Lab notebook: a minibinder for a Leptopilina PDE delta-like subunit

The target is the retinal rod rhodopsin-sensitive cGMP 3',5'-cyclic phosphodiesterase subunit delta-like, from Leptopilina.
Target sequence: MYSQCLQESLHFQVLWMRIRDVETQEILWESQEDMTFSEIEQRVEIPVTCGGIIREIKFSSFKTIPWFCMEQKLVFKGKDLNKWSFESSHSGEKTVTAMEIVRIPVDILSGEISMVTKFTVKDYIISINKLRFFRK
Starting binder sequence: EELESFDIDRDITAKELLELIKKHAGDDKVVVKPGQKRLEDVDGDLTIPFRFKATYPAGALPKSWIAQQLLAQAAFFVSNLDEKQ

In silico complex, binder last:
Amino acid sequence: MYSQCLQESLHFQVLWMRIRDVETQEILWESQEDMTFSEIEQRVEIPVTCGGIIREIKFSSFKTIPWFCMEQKLVFKGKDLNKWSFESSHSGEKTVTAMEIVRIPVDILSGEISMVTKFTVKDYIISINKLRFFRK
Amino acid sequence: EELESFDIDRDITAKELLELIKKHAGDDKVVVKPGQKRLEDVDGDLTIPFRFKATYPAGALPKSWIAQQLLAQAAFFVSNLDEKQ
């Protein structure tokens, strides 16, 4: 249920995303391109000892969105592992930053876990992006 | 495979949300990004149309993870309050 027309009508954008180590607060990865519709998995390298990260996401919309849902899933070996969602309104002509803390158990091997972030309005997908975590 | 879930699917006051966060945090440190407005600093009677749902394998997440997610999303809401009204 993708709606590029709805996304363009709202002028919805995911301006950037960052991944930080939850313990050190150090930026481990930053997006290099618009993340609004980025279905190609982005490679994120994290320390071998990293048990958690902070995901920051900055997004904007020119028009007021009365109600949106942001959903995040962790996918392990092709199966949905964790999922959470947050619903809210968004006042138009504002840029907002959201963050969350994501636990990644240290025994999860390099490349075994990915993270999908999806924004929806009225069951239409207006944004989706995917990250895959590799241990360095 | 056994799943657990946690839901808030109704309006909630800032005071109620803060108490729920503290309950799930227990003794654990709950981290908020420096510089964000804090839930503690708003009117406790402020009603938030807060909707949060998490589903995960049983035992996979510590209780403090729920507290951290609730705090992060509450900080999002508080940081976006429009005080121009």
Every structure and every binding outcome below was computed by a structure prediction model; none was measured at the bench.

1. Mutant 1 was A60→W. In silico, A60→W should raise affinity for the target. Position 60 lies in the loop before the binder's second helix. The alanine had no steady contact with the target, whereas W60 rested against the target's L81. A likely reason is size: the large aromatic side chain reached a nonpolar surface that alanine could not. The binder's F76 lost its contact with target A98, evidently an affordable loss. W60 was carried forward, and this mutant became the incumbent.

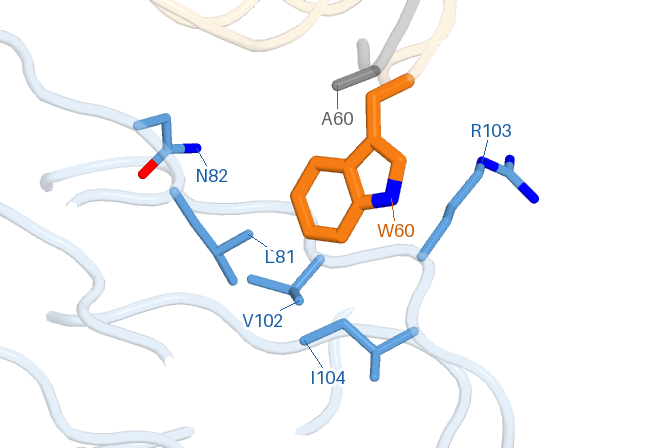
Close-up of A60→W, with the old side chain in gray, the new one in orange and target residues L81, N82, V102, R103 and I104 in blue. Here and below, any dashes link polar atoms that lie close in one sampled model; some don't hold up in repeat predictions, and the text doesn't count them.

2. Mutant 2 was N80→E. By the model's reckoning, the N80→E variant is a weaker binder than the incumbent. Residue 80 sits near the end of helix 2. The side chain of N80 had hydrogen-bonded to the backbone of target S89; E80 only hovered near target S89, H90, S91 and K94. The lost hydrogen bond probably mattered, since the new charge gained no firm partner. Binder P62 also came away from target R103, while Q68 picked up I101. N80 stayed.

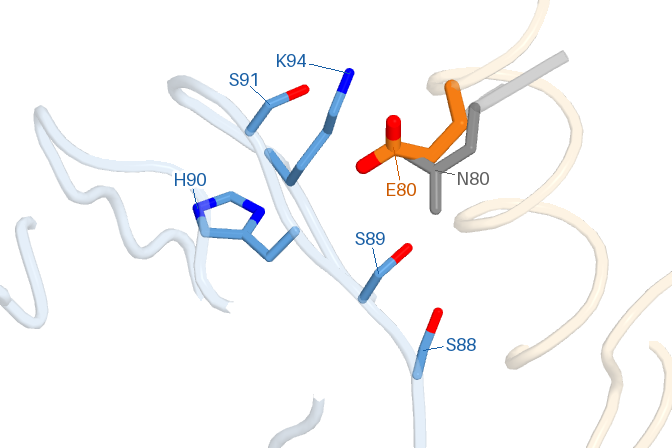
Close-up of N80→E, with target residues S88, S89, H90, S91 and K94.

3. Mutant 3 was A54→F. Binding-wise, the A54→F variant is predicted to be severely impaired. Position 54 is on strand 2 of the binder, facing the target's W84, and both alanine and phenylalanine touched that tryptophan. The changes came around it: binder R51 lost target E87, Q73 lost F86, and W65 left W84 for I101 and R103. W60 gained a backbone hydrogen bond to R103, without rescuing the design. The bulky ring may have crowded its surroundings. A54 was kept.

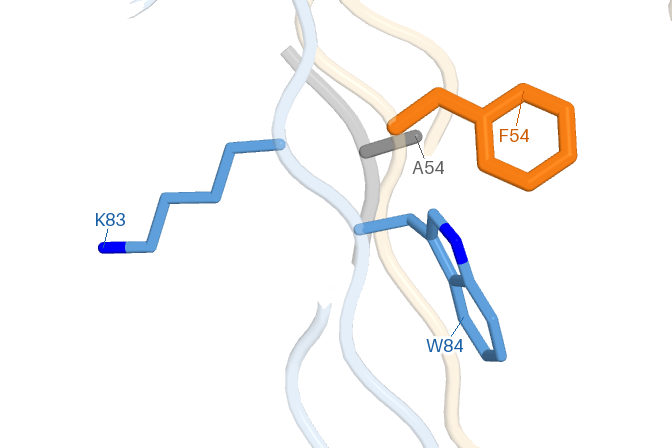
Close-up of A54→F, with target residues K83 and W84.

4. Mutant 4 combined F52→K, K53→L, A72→K and N80→G. The entry for this set lists its predicted effect on binding as strongly unfavorable. In the incumbent, F52 on strand 2 lay against target W84, K53 paired backbone to backbone with S85, A72 on helix 2 came near M99, and N80 held the backbone of S89. The mutant gave no pose reliable enough to read replacement contacts from. Putting a charged lysine where F52 met an aromatic residue is a plausible fault, but the four mutations were never separated. None was carried forward.

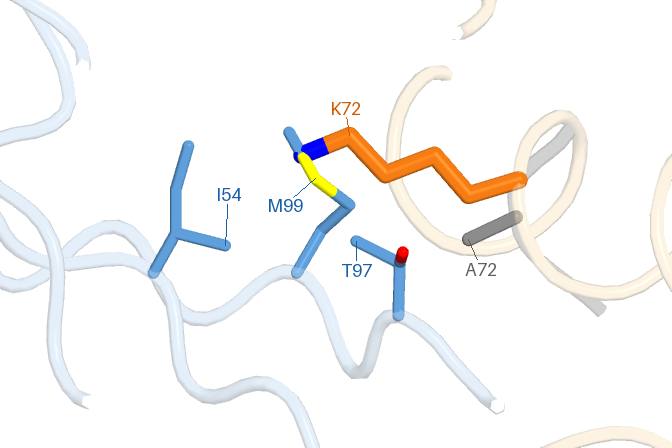
Close-up of A72→K, the variant laid onto the earlier design's pose, with target residues I54, T97 and M99.

5. Mutant 5 was F76→D. The thing to know about F76→D is that, as modelled, it greatly weakens the interaction with the target. F76, on helix 2, had sat among target F59, F68, F86, S88 and V96, a mostly nonpolar and aromatic group. With D76 the model could not settle on a trustworthy complex. The likely reason is polarity: a small, charged aspartate is a poor substitute for an aromatic ring in such company. The incumbent kept F76.

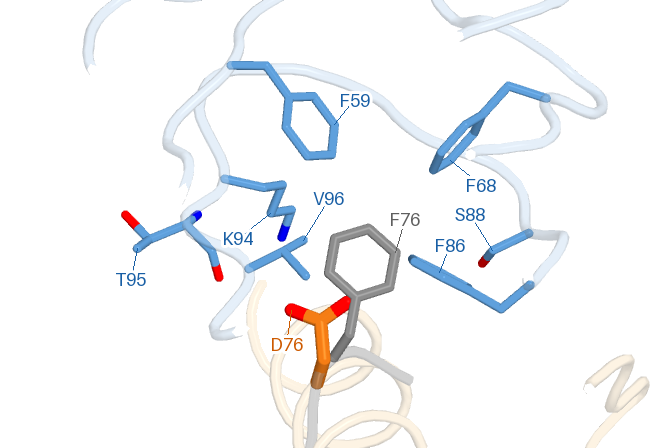
Close-up of F76→D, the variant laid onto the earlier design's pose, with target residues F59, F68, F86, S88, K94, T95 and V96.

6. Mutant 6 was R51→H. In silico, R51→H should lower affinity for the target. R51, on strand 2, had contacted target W67 and E87 and shared a backbone-to-backbone hydrogen bond with E87. H51 kept only side-chain contact with E87, and the whole pose shifted. Binder W65 swapped target W84 for R103, F76 swapped F68 for A98, and Q68 gained I101. Histidine is shorter than arginine and less reliably charged, which may explain a poorer match to the acidic E87. R51 remained.

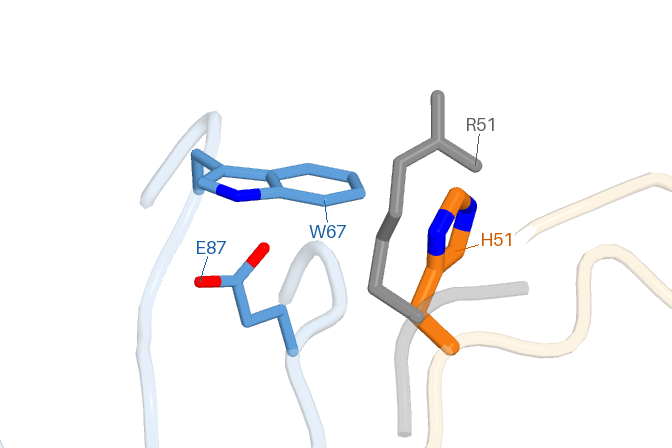
Close-up of R51→H, with target residues W67 and E87.

7. Mutant 7 was W65→F. By the model's reckoning, the W65→F variant is a far weaker binder than the incumbent. Position 65 is on helix 2, where the tryptophan lay against target W84. F65 kept that contact and added I101; nearby, binder Q68 also gained I101 and Q69 gained E100. On paper nothing was lost, so the contacts do not account for the size of the drop. W65 was retained.

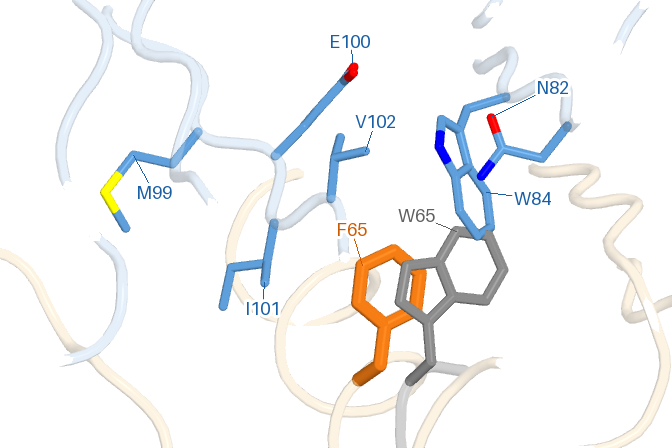
Close-up of W65→F, with target residues N82, W84, M99, E100, I101 and V102.

8. Mutant 8 was W65→Q. Binding-wise, the W65→Q variant is predicted to be impaired. The glutamine gave up target W84 and turned to R103, while binder L61 and Q69 moved onto W84. Both replacements tried at position 65 are smaller than tryptophan, so lost bulk may be part of the trouble. Why phenylalanine should fare worse than glutamine is not explained by the contacts. The incumbent again kept W65.

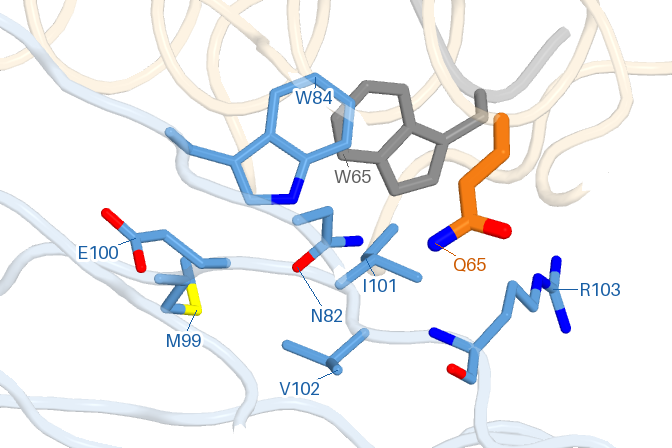
Close-up of W65→Q, with target residues N82, W84, M99, E100, I101, V102 and R103.

9. Mutant 9 combined A54→Q, S79→E, N80→E and E83→Y. The entry for this set lists its predicted effect on binding as favorable. Q54 still met target W84. On helix 2, E79, where serine had no steady contact, touched V96 and made a backbone hydrogen bond to K94. E80 exchanged N80's bond to the S89 backbone for a hydrogen bond to H90, contact with V96 and a backbone hydrogen bond to K94. In the loop beyond, Y83 lay against K94. Binder W65 moved from target W84 to V22 and G52, and W60 gained a backbone hydrogen bond to R103. Acidic residues near a lysine are a sensible match, but the credit belongs to the set. All four were carried forward in a new incumbent.

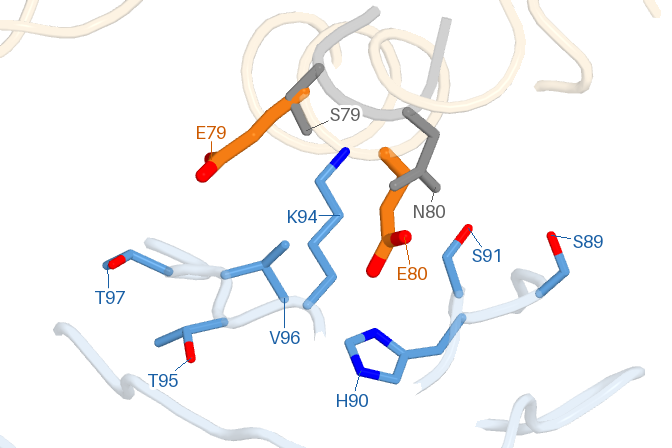
Close-up of N80→E and S79→E, with target residues S89, H90, S91, K94, T95, V96 and T97.

10. Mutant 10 was Q54→F. The thing to know about Q54→F is that, by prediction, it greatly weakens the interaction with the target. Q54 had rested against target W84; with F54 no dependable pose emerged, so its new contacts cannot be read. Phenylalanine has now done badly here in two backgrounds, replacing alanine and then glutamine. Its rigid, nonpolar bulk seems unsuited to this strand position, even with an aromatic partner opposite. Q54 stayed.

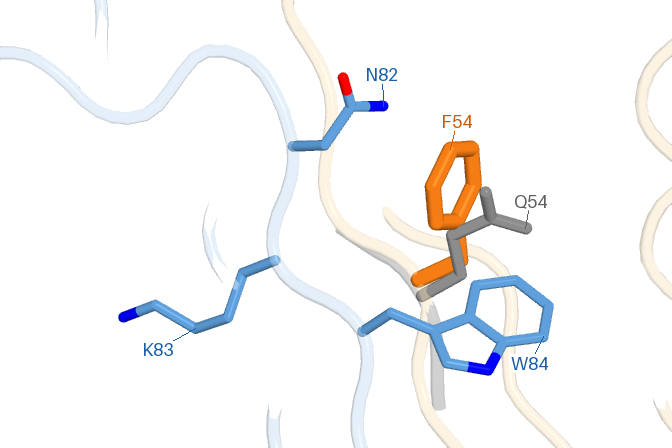
Close-up of Q54→F, with target residues N82, K83 and W84.

11. Mutant 11 combined K33→S, Q54→A, W60→A and E80→N. In silico, this set should lower affinity for the target. In a binder loop, K33 had formed a salt bridge with target E56 despite the like charge of R20 nearby; S33 kept a hydrogen bond to E56. A54 still touched W84. A60 lost everything W60 had held: L81, R103, P105 and I108. N80 returned to the S89 backbone but gave up H90 and the backbone bond to K94. The loss of W60's broad contact is a plausible cause, though the set does not isolate it. The incumbent was unchanged.

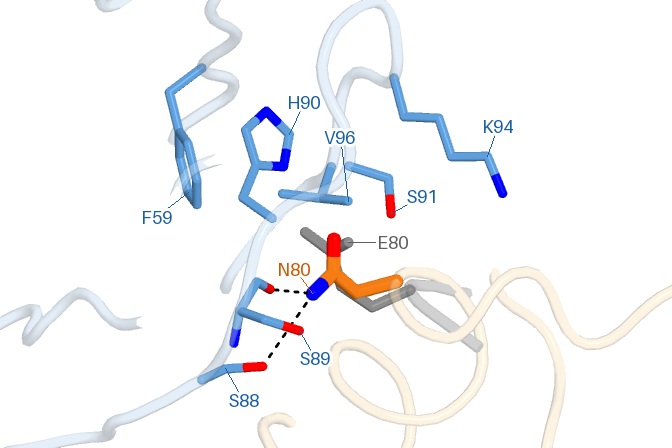
Close-up of E80→N, with target residues F59, S88, S89, H90, S91, K94 and V96.

12. Mutant 12 was F77→L. By the model's reckoning, the F77→L variant is a weaker binder than the incumbent. F77, on helix 2, had contacted target F86 and S88; L77 kept only F86. Binder Q73 gained W84 and the backbone of M99, but W65 lost V22, E79 lost V96 and E80 lost its packing against H90. Leucine is smaller and lacks the aromatic ring, a reasonable explanation for the poorer fit. F77 was kept.

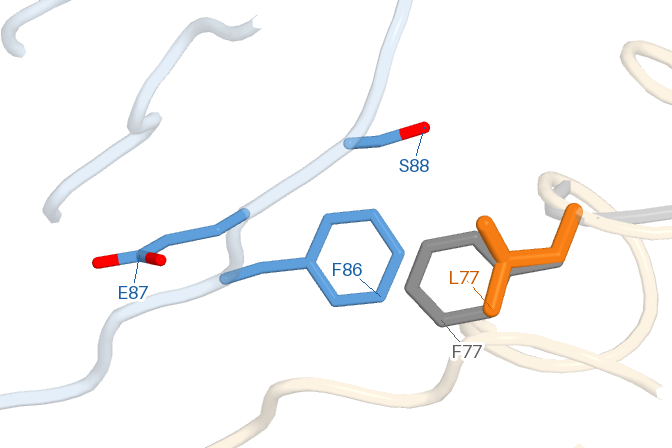
Close-up of F77→L, with target residues F86, E87 and S88.

13. Mutant 13 was E80→D. Binding-wise, the E80→D variant is predicted to be impaired. D80 kept the backbone hydrogen bond to target K94 and added a salt bridge to it, but lost H90 and V96. Elsewhere, binder Q69 lost W84 and E100, and F77 lost F86. The charge is the same, so the shorter side chain is the likely culprit. E80 remained.

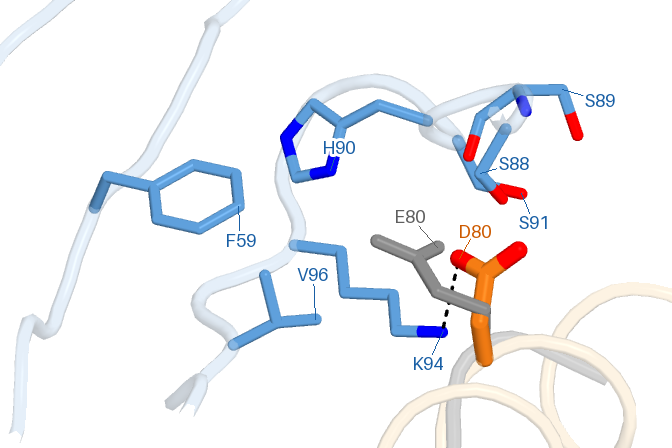
Close-up of E80→D, with target residues F59, S88, S89, H90, S91, K94 and V96.

14. Mutant 14 was V31→I. The entry for V31→I lists its predicted effect on binding as null, or close to it. V31, in a binder loop, had only grazed target Q25; I31 grazed V22 as well. One extra carbon on an already nonpolar side chain is a small change, and no firm contact came of it. The incumbent kept V31.

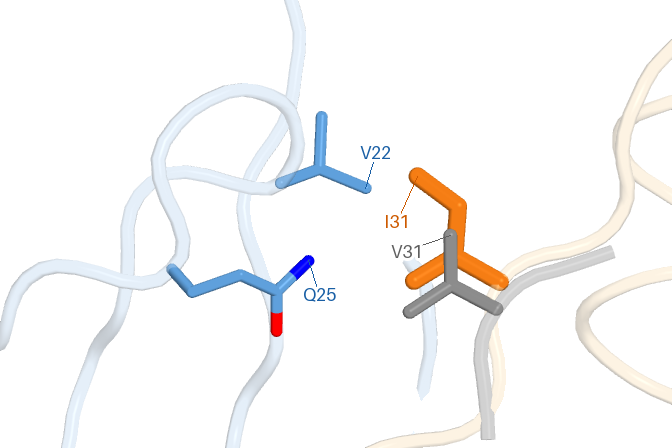
Close-up of V31→I, with target residues V22 and Q25.

15. Mutant 15 was E79→L. The thing to know about E79→L is that, in the model, it greatly weakens the interaction with the target. E79 had touched target V96 and made a backbone hydrogen bond to K94; L79 had no steady contact at all. Its neighbor E80 also lost H90. Replacing an acidic side chain with a nonpolar one near a lysine probably removed a favorable charge match. E79 stayed.

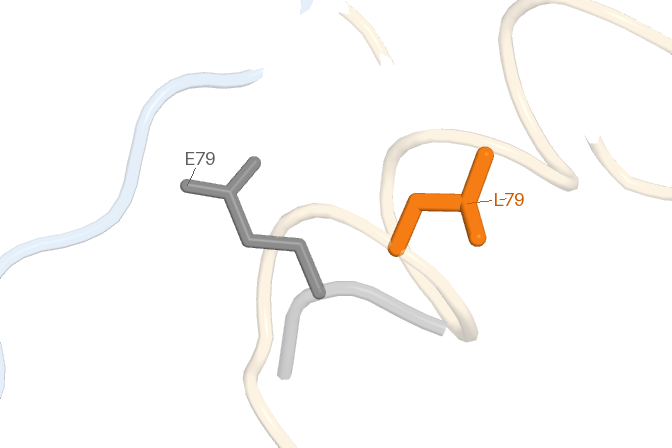
Close-up of E79→L, the old binder laid onto the new pose, with no target residue close enough to be drawn.

16. Mutant 16 was K33→P. In silico, K33→P should raise affinity for the target. The mutation gave up K33's salt bridge with target E56 and left P33 just brushing M99. Around it, binder V31 settled on V22, Y56 on N82 and P62 on R103, while W65 left V22. One plausible gain is the removal of a positive charge close to target R20. P33 was carried forward, and this mutant became the incumbent.

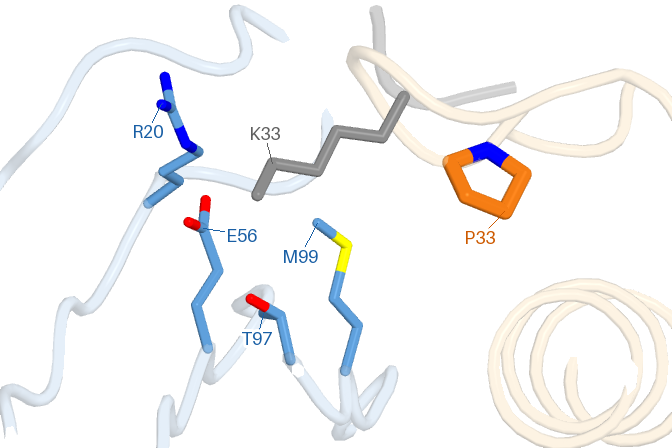
Close-up of K33→P, with target residues R20, E56, T97 and M99.

17. Mutant 17 combined Q54→A, V78→L, E79→S and E80→N. By the model's reckoning, this set makes a far weaker binder than the incumbent. A54 kept target W84 but lost Q54's hydrogen bond to N82. Position 78 had no steady contact before or after. S79 lost V96. N80 kept V96 and regained the S89 backbone, but gave up H90 and the backbone bond to K94. Binder A72 also lost I101. Removing two acidic side chains near K94 may have hurt, though the blame cannot be divided. None of the four was carried forward.

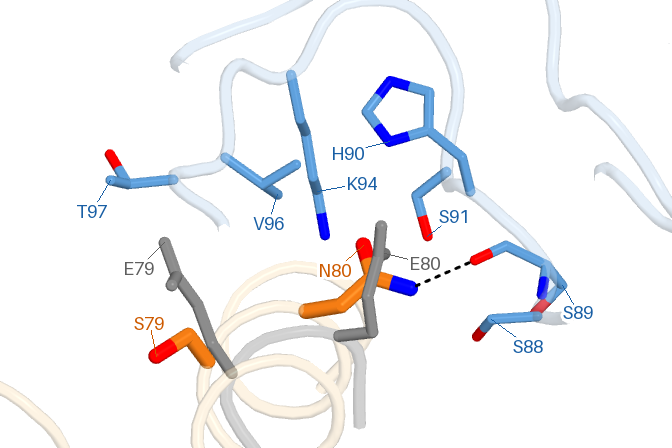
Close-up of E80→N and E79→S, with target residues S88, S89, H90, S91, K94, V96 and T97.

The overall best was therefore mutant 16, which differs from the start by K33→P, A54→Q, A60→W, S79→E, N80→E and E83→Y. It is predicted to bind far better than the starting design, with a confidently modelled interface.
Final binder sequence: EELESFDIDRDITAKELLELIKKHAGDDKVVVPPGQKRLEDVDGDLTIPFRFKQTYPAGWLPKSWIAQQLLAQAAFFVEELDYKQ

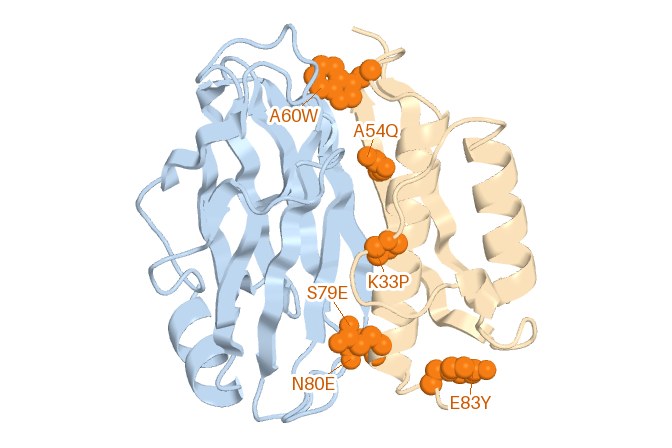
The whole final complex, with the target in pale blue, the binder in pale orange and the side chains that differ from the start as orange spheres.

What this target wants from a binder, as far as the predictions go, is a strand laid along its edge and a helix with an aromatic face. On the strand, binder residues 51, 53 and 55 pair backbone to backbone with target E87, S85 and K83. The predictions favor arginine at 51, beside W67 and E87. At 54 they disfavor phenylalanine, which failed twice; glutamine belongs to the best design, but its advantage over alanine was only tested in company.

On the helix, the predictions favor keeping large aromatics: W65 over phenylalanine or glutamine, F76 over aspartate among the target's nonpolar residues, and F77 over leucine beside F86. In the loop before it, tryptophan at 60 is favored over alanine, and in the final model it spans L81, N82, P105 and I108.

At the helix end, near target H90, K94 and V96, glutamate is favored at 79 over leucine and at 80 over the shorter aspartate. That preference depends on context: glutamate at 80 looked worse than asparagine when introduced alone, and better only as part of a set. Y83 came with that set and was never tested separately. At 33, near target R20, uncharged proline is favored over lysine, even at the cost of a salt bridge. What to avoid, then, is charge among the aromatics, trimmed aromatic side chains on the helix, and a bulky ring at 54.